The target is peptide deformylase from Actinomycetes, an enzyme that removes the formyl group from newly made proteins. The site centers on a helix near its C-terminus, with adjoining strand and loop residues.

Target sequence: MRQSSIPGAHGRVRPLTLHGDPLLHTPCAEVTDFGPELARLVEDLFATMYAAQGVGLAANQVGESLRVFVYDCPDDENVRHVGHVINPRLAEKDGVVIRGPEGCLSLPGLEAGTERHDHAVVEGFTMTGDPVTVHGTGFFARCLQHECDHLEGRIYADHLTGWRHRKLMRQVARASWNP

Starting design, a 74-residue minibinder: EFEFEFKYKTAEELFNAIMEYMVIYLEEKGIASDKNNDLLEKLMKERYSELASITSSEEANKFIKEILKEVISN

Modelled complex:
Amino acid sequence: MRQSSIPGAHGRVRPLTLHGDPLLHTPCAEVTDFGPELARLVEDLFATMYAAQGVGLAANQVGESLRVFVYDCPDDENVRHVGHVINPRLAEKDGVVIRGPEGCLSLPGLEAGTERHDHAVVEGFTMTGDPVTVHGTGFFARCLQHECDHLEGRIYADHLTGWRHRKLMRQVARASWNP
Amino acid sequence: EFEFEFKYKTAEELFNAIMEYMVIYLEEKGIASDKNNDLLEKLMKERYSELASITSSEEANKFIKEILKEVISN
């Protein structure tokens, strides 16, 4: 067993799908082929996430409309959680609703106070086809809800209303990455 | 000195319009922050019944002046 525990070590950094691209608003397809192409996608997602200094990344954020996400995310107790989920389902979303800072690699440099539950459970599969259950609290629960949203074609901006949504959209309109 | 224009049909629409106006005002003065925006929102909610009774630009601008004065003095 050689270096297989380093996520993204053999991955290629891929271009990020940015706000405005319809792919971010289209529900992703289920993965049905658990072969080498899926493993390559998972490695590329990790490499891309690290290059962009993120804590999570969904496949449609690199142009692949597939139900895959990766994460390397601390919880509120500074415990590091690292992994991937194929065909995730958000099985539980509960606990206290917290407004906390939330950003997205597809809206570079922007952040908004976003309400999320502080507990979440995601069920799905590993890239080898084994069942997996991921429990998250605090910031990690925010991450799990955020990534599951992406695969449903939703972004954190969709959780904002009123003046908070308008403020974020004004920032998007002025962002250097938005032509 | 405030030139907010009243033309909204609901208290909710007015709330969000005034909030956006004040948030932009703080940005232009270089004192915008999540803390200041949260304080603005808190004060707006505390005085929601007064806000809901506004029917003119003059009333809206007086209300805005009072809220901003309180936030800036903190």

Every structure and effect described here comes from computational prediction, with nothing measured experimentally. Residues numbered 99 and above belong to the target, and lower numbers to the binder. Each variant is built on the current lead and compared with it, beginning with the starting design.

## Variant 1

F15->W/E20->R/V23->A alters helix 1, where F15 grazes target W163, E20 forms a salt bridge with R166, and V23 rests against W163 and K167. The variant is expected to be a much weaker binder and has no reliable predicted pose. Placing arginine beside R166 may cause repulsion, though no single substitution can be blamed.

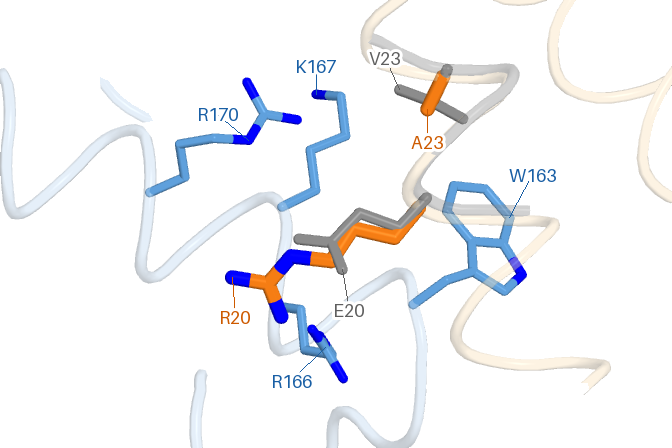
E20->R/V23->A overlaid on the starting pose near W163, R166, K167 and R170, with old side chains gray, new ones orange and target residues blue. Each close-up shows one of several predicted models, with close polar atoms joined by dashes; the text goes by what most predictions agree on, which may be fewer bonds.

## Variant 2

N37->E changes a helix 2 residue lying against W163. This is expected to help, and the variant becomes the current lead. E37 keeps that contact and reaches K167 with a salt bridge, the likely source of the gain, although V23 loses touch with K167.

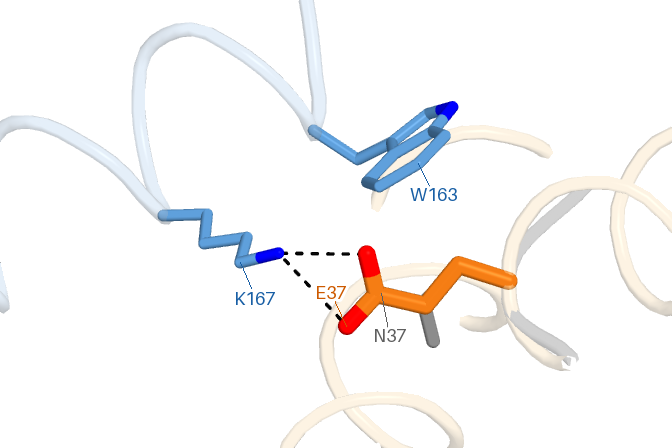
N37->E beside target W163 and K167.

## Variant 3

I24->S/E37->Q replaces the isoleucine against R170 and the glutamate paired with K167. Together they are expected to hurt badly. S24 only grazes R170, Q37 only grazes W163, and E41 loses its hold on W163. E27 picks up K167, apparently too little compensation.

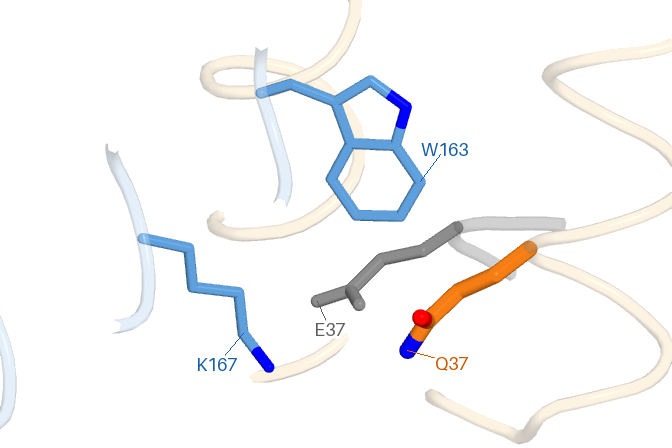
E37->Q near target W163 and K167.

## Variant 4

E27->D shortens a helix 1 side chain that forms a salt bridge with R170. A weaker binder is expected. D27 has the same charge but no stable target contact, suggesting that glutamate's extra methylene is needed for reach.

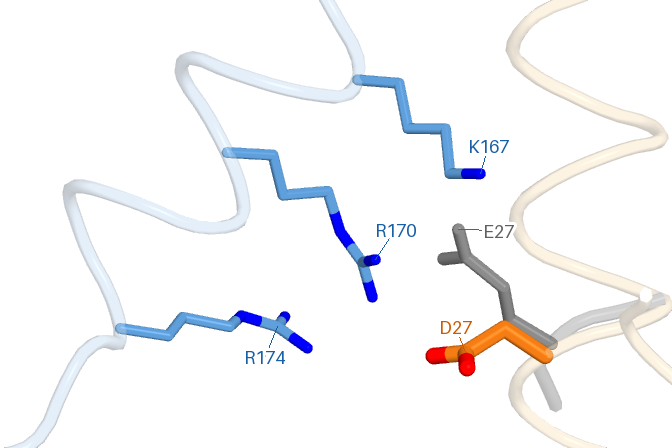
E27->D with target K167, R170 and R174.

## Variant 5

E20->F removes a glutamate that pairs with both R166 and R170 in the current lead. The substitution is expected to help and is carried forward. F20 lies against R166, K167 and R170, while V23 regains K167. Arginine and lysine have long aliphatic stems, and covering them with a ring plausibly outweighs the lost salt bridges.

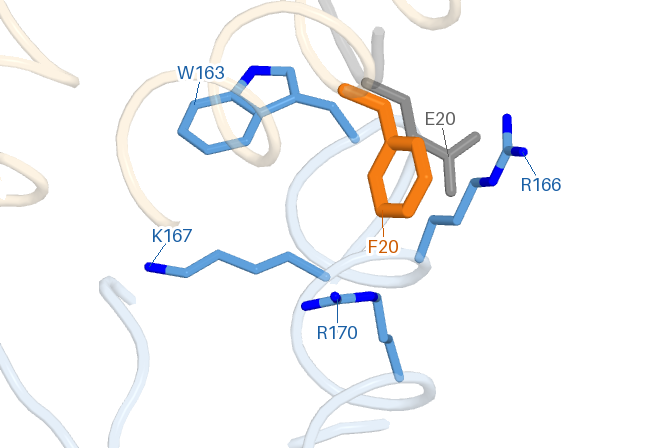
E20->F among target W163, R166, K167 and R170.

## Variant 6

E41->A truncates a helix 2 residue that packs against W163, hydrogen-bonds to it and pairs with R164. It is expected to hurt substantially. Alanine makes no lasting target contact and E37 also slips off W163, so E41 probably anchors this helix.

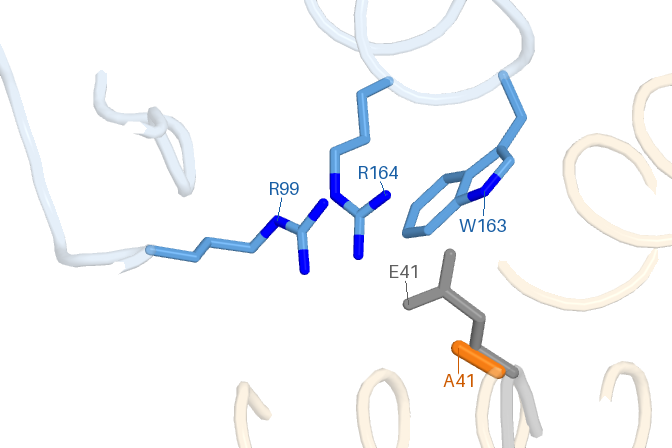
E41->A near target R99, W163 and R164.

## Variant 7

I24->Y puts an aromatic ring in place of the isoleucine touching R170. The result is expected to be a far weaker binder. Y24 still lies against R170, so the contacts leave the loss unexplained.

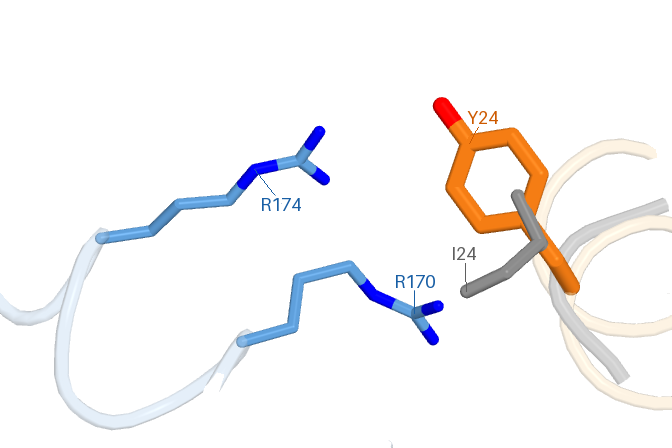
I24->Y beside target R170 and R174.

## Variant 8

N16->Q/D34->F changes both interface helices. N16 touches G162 and hydrogen-bonds to the W163 backbone, while D34 has no stable target contact. The pair is expected to help and enters the current lead. Q16 keeps the hydrogen bond but leaves G162, and F34 settles against P101, E111 and A112. That added packing may explain the gain, but neither substitution is tested alone.

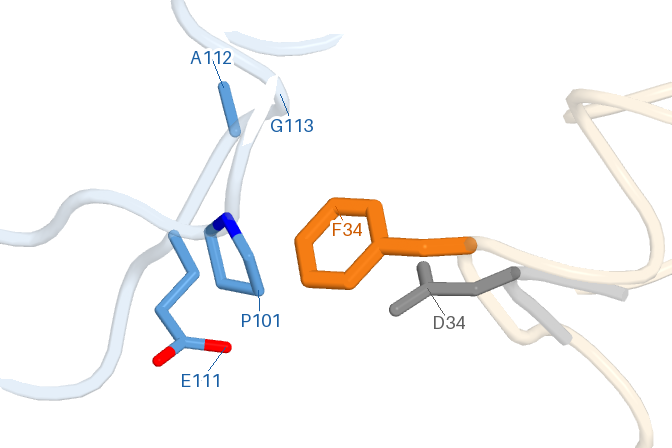
D34->F with target P101, E111, A112 and G113.

## Variant 9

E37->R reverses the charge of the residue that touches W163 and pairs with K167. A much weaker binder is expected, and the complex cannot be modelled with confidence. Repulsion from K167 is the likely cause, consistent with the benefit of glutamate here.

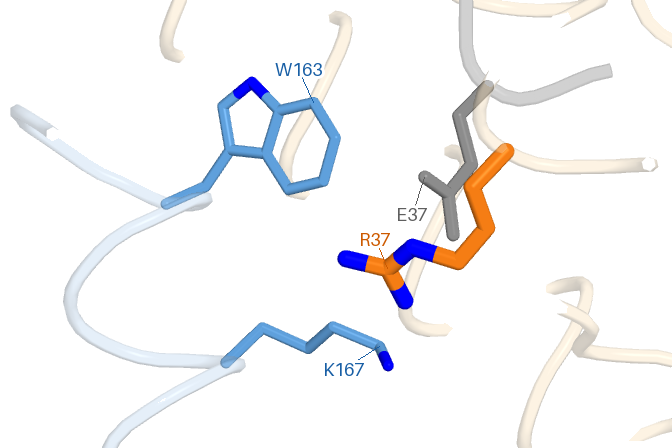
E37->R near target W163 and K167.

## Variant 10

E28->P replaces a helix 1 glutamate that now forms a salt bridge with R170. This is expected to hurt severely. P28 has no persistent target contact, and the E27–R170 bridge, F34–E111 packing and E41–W163 hydrogen bond also disappear. Proline lacks a backbone NH and may distort the helix.

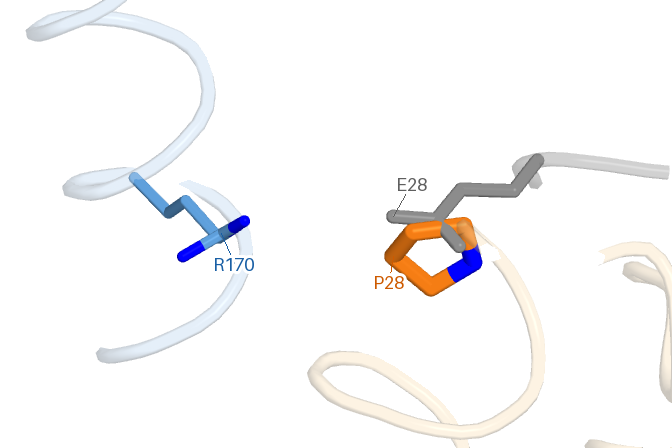
E28->P near target R170.

## Variant 11

D38->E/F63->I/K69->D lengthens the helix 2 aspartate paired with R164 and changes two helix 3 residues without stable target contacts. The variant is expected to be a stronger binder and becomes the current lead. E38 bridges both R99 and R164, F34 shifts from E111 and A112 toward R99 and G100, and E37 packs against K167 again. Longer reach at 38 is a plausible reason, although I63 and D69, still away from the target, could contribute indirectly.

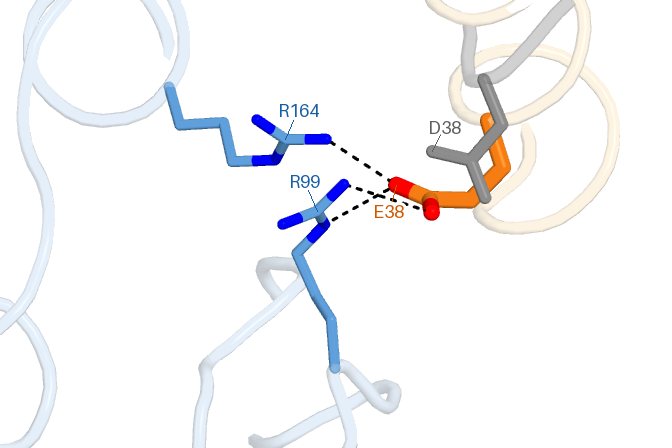
D38->E with target R99 and R164.

## Variant 12

Q16->P replaces the helix 1 residue hydrogen-bonded to the W163 backbone. It is expected to hurt. P16 merely brushes W163, and the loss probably reflects the missing hydrogen bond, strain in the helix, or both.

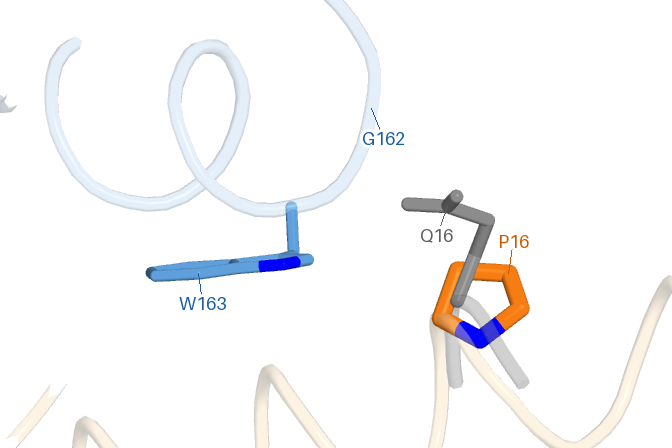
Q16->P beside target G162 and W163.

## Variant 13

E38->D/E41->I changes the two glutamates that each pair with R99 and R164; E41 also holds W163. Expect a far weaker binder. D38 has no stable contact and I41 keeps only the packing on W163, while F34 slides back toward E111 and A112. Leaving both arginines without these partners is the likely cost.

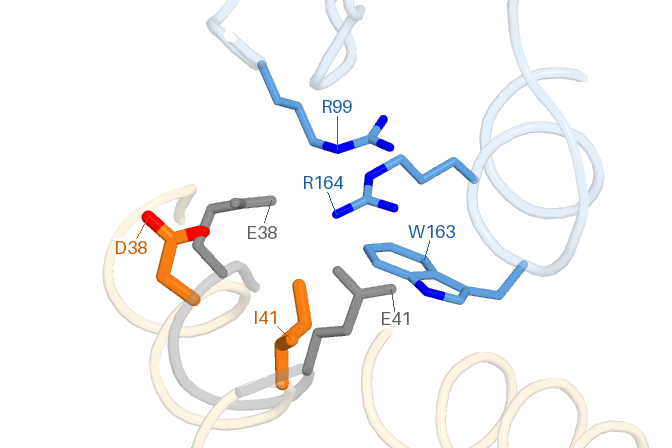
E38->D/E41->I near target R99, W163 and R164.

## Variant 14

E28->P returns, now on the lead carrying E38, where E28 still pairs with R170. Again it is expected to hurt, though less sharply. That bridge goes, along with E27's hydrogen bond to Q171 and E41's packing on W163, once more suggesting a disturbance beyond position 28.

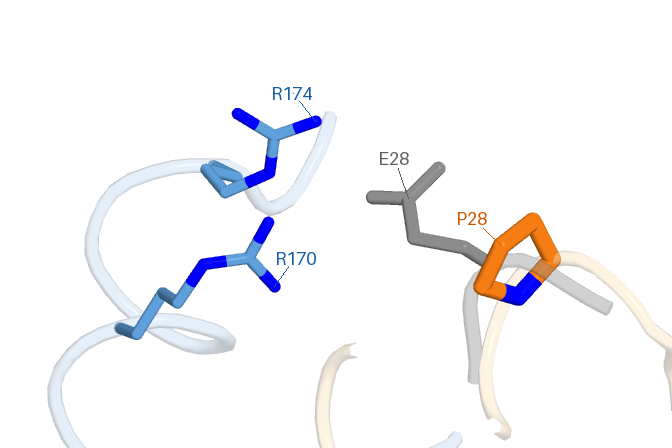
E28->P with target R170 and R174.

## Variant 15

E41->I alone removes the carboxylate engaging R99, W163 and R164. The variant is expected to be a much weaker binder. I41 still lies against W163, but F20 loses R170 and E37 packs less against K167. As with alanine, a nonpolar side chain apparently cannot replace glutamate's polar interactions, even with E38 present.

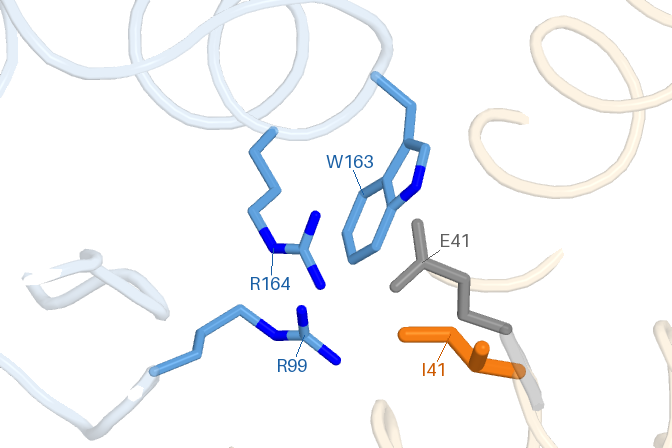
E41->I near target R99, W163 and R164.

## Variant 16

F34->D/E38->D restores two starting residues, replacing the ring against R99, G100, P101 and G113 and the glutamate bridging R99 and R164. The combination is expected to hurt. D34 sits near the like-charged E111, and D38 hardly reaches R164. Lost packing, repulsion and shorter reach could all contribute.

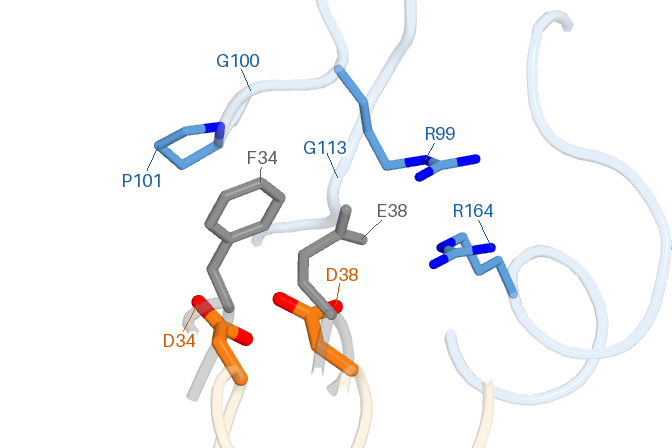
F34->D/E38->D with target R99, G100, P101, G113 and R164.

## Variant 17

F20->W/E27->W/E28->Y enlarges the ring against R166, K167 and R170 and replaces both glutamates paired with R170, one of which also bonds to Q171. It is expected to hurt greatly. W20 keeps the same neighbors, W27 lies against K167 and Y28 grazes R170. The lost salt bridges are the likeliest cause, though the substitutions are not separated.

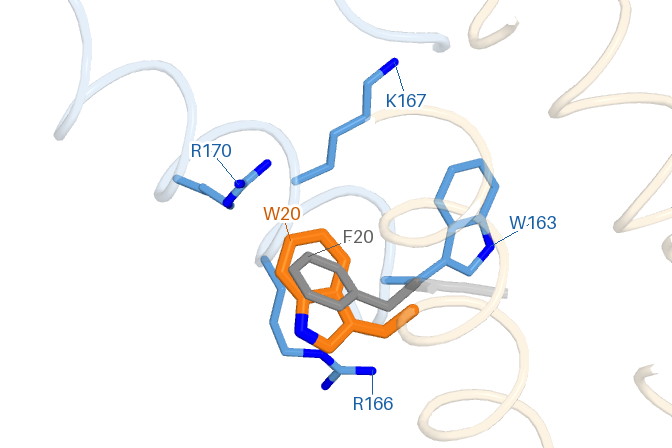
F20->W among target W163, R166, K167 and R170.

## Variant 18

F20->W/E38->W places tryptophan at the ring position over R166, K167 and R170 and at the glutamate bridging R99 and R164. A weaker binder is expected. W20 retains its contacts, but W38 makes no stable ones, and the E27–Q171, E28–R170 and F34–R99 contacts vanish. Losing E38's charge probably matters; the effect of W20 alone remains unknown.

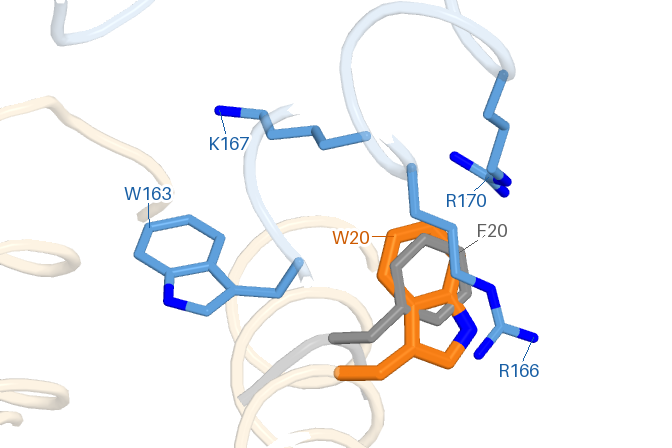
F20->W beside target W163, R166, K167 and R170.

## The final design

Variant 11 is the best overall, carrying N16->Q/E20->F/D34->F/N37->E/D38->E/F63->I/K69->D. It is expected to be a much stronger binder than the starting design, and its interface is predicted with confidence.

Final sequence: EFEFEFKYKTAEELFQAIMFYMVIYLEEKGIASFKNEELLEKLMKERYSELASITSSEEANKIIKEILDEVISN

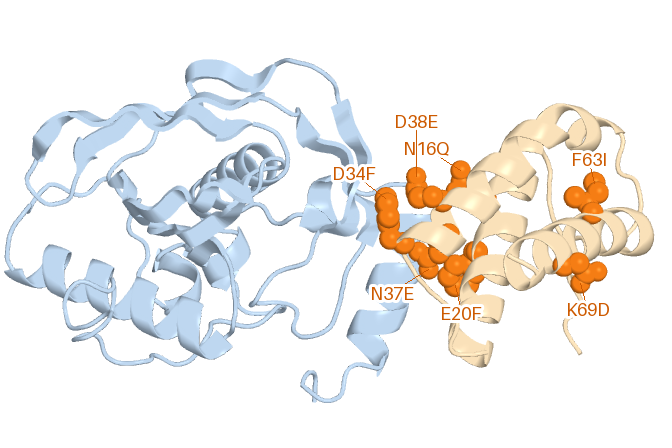
The final complex, with the target pale blue, the binder pale orange and side chains that differ from the start as orange spheres.

## What this target wants

The predictions favor long acidic side chains facing this positively charged site. On binder helix 2, E41 engages target R99, W163 and R164, E38 pairs with the same arginines, and E37 pairs with K167. On helix 1, E27 and E28 meet R170.

They also favor well-placed packing: phenylalanine at 20 across the stems of R166, K167 and R170, and isoleucine at 24 against R170. M19 and V23 cover W163, and an amide side chain at 16 bonds to its backbone. Phenylalanine at 34, against R99 to P101 and G113, appears useful, though it is only tested alongside other substitutions.

The predictions argue against arginine at 37, nonpolar residues at 41, tyrosine at 24 and proline at 16 or 28. Shortening glutamate to aspartate is disfavored at 27 and probably at 38, as is trading the salt-bridging glutamates at 27, 28 and 38 for bulky aromatics.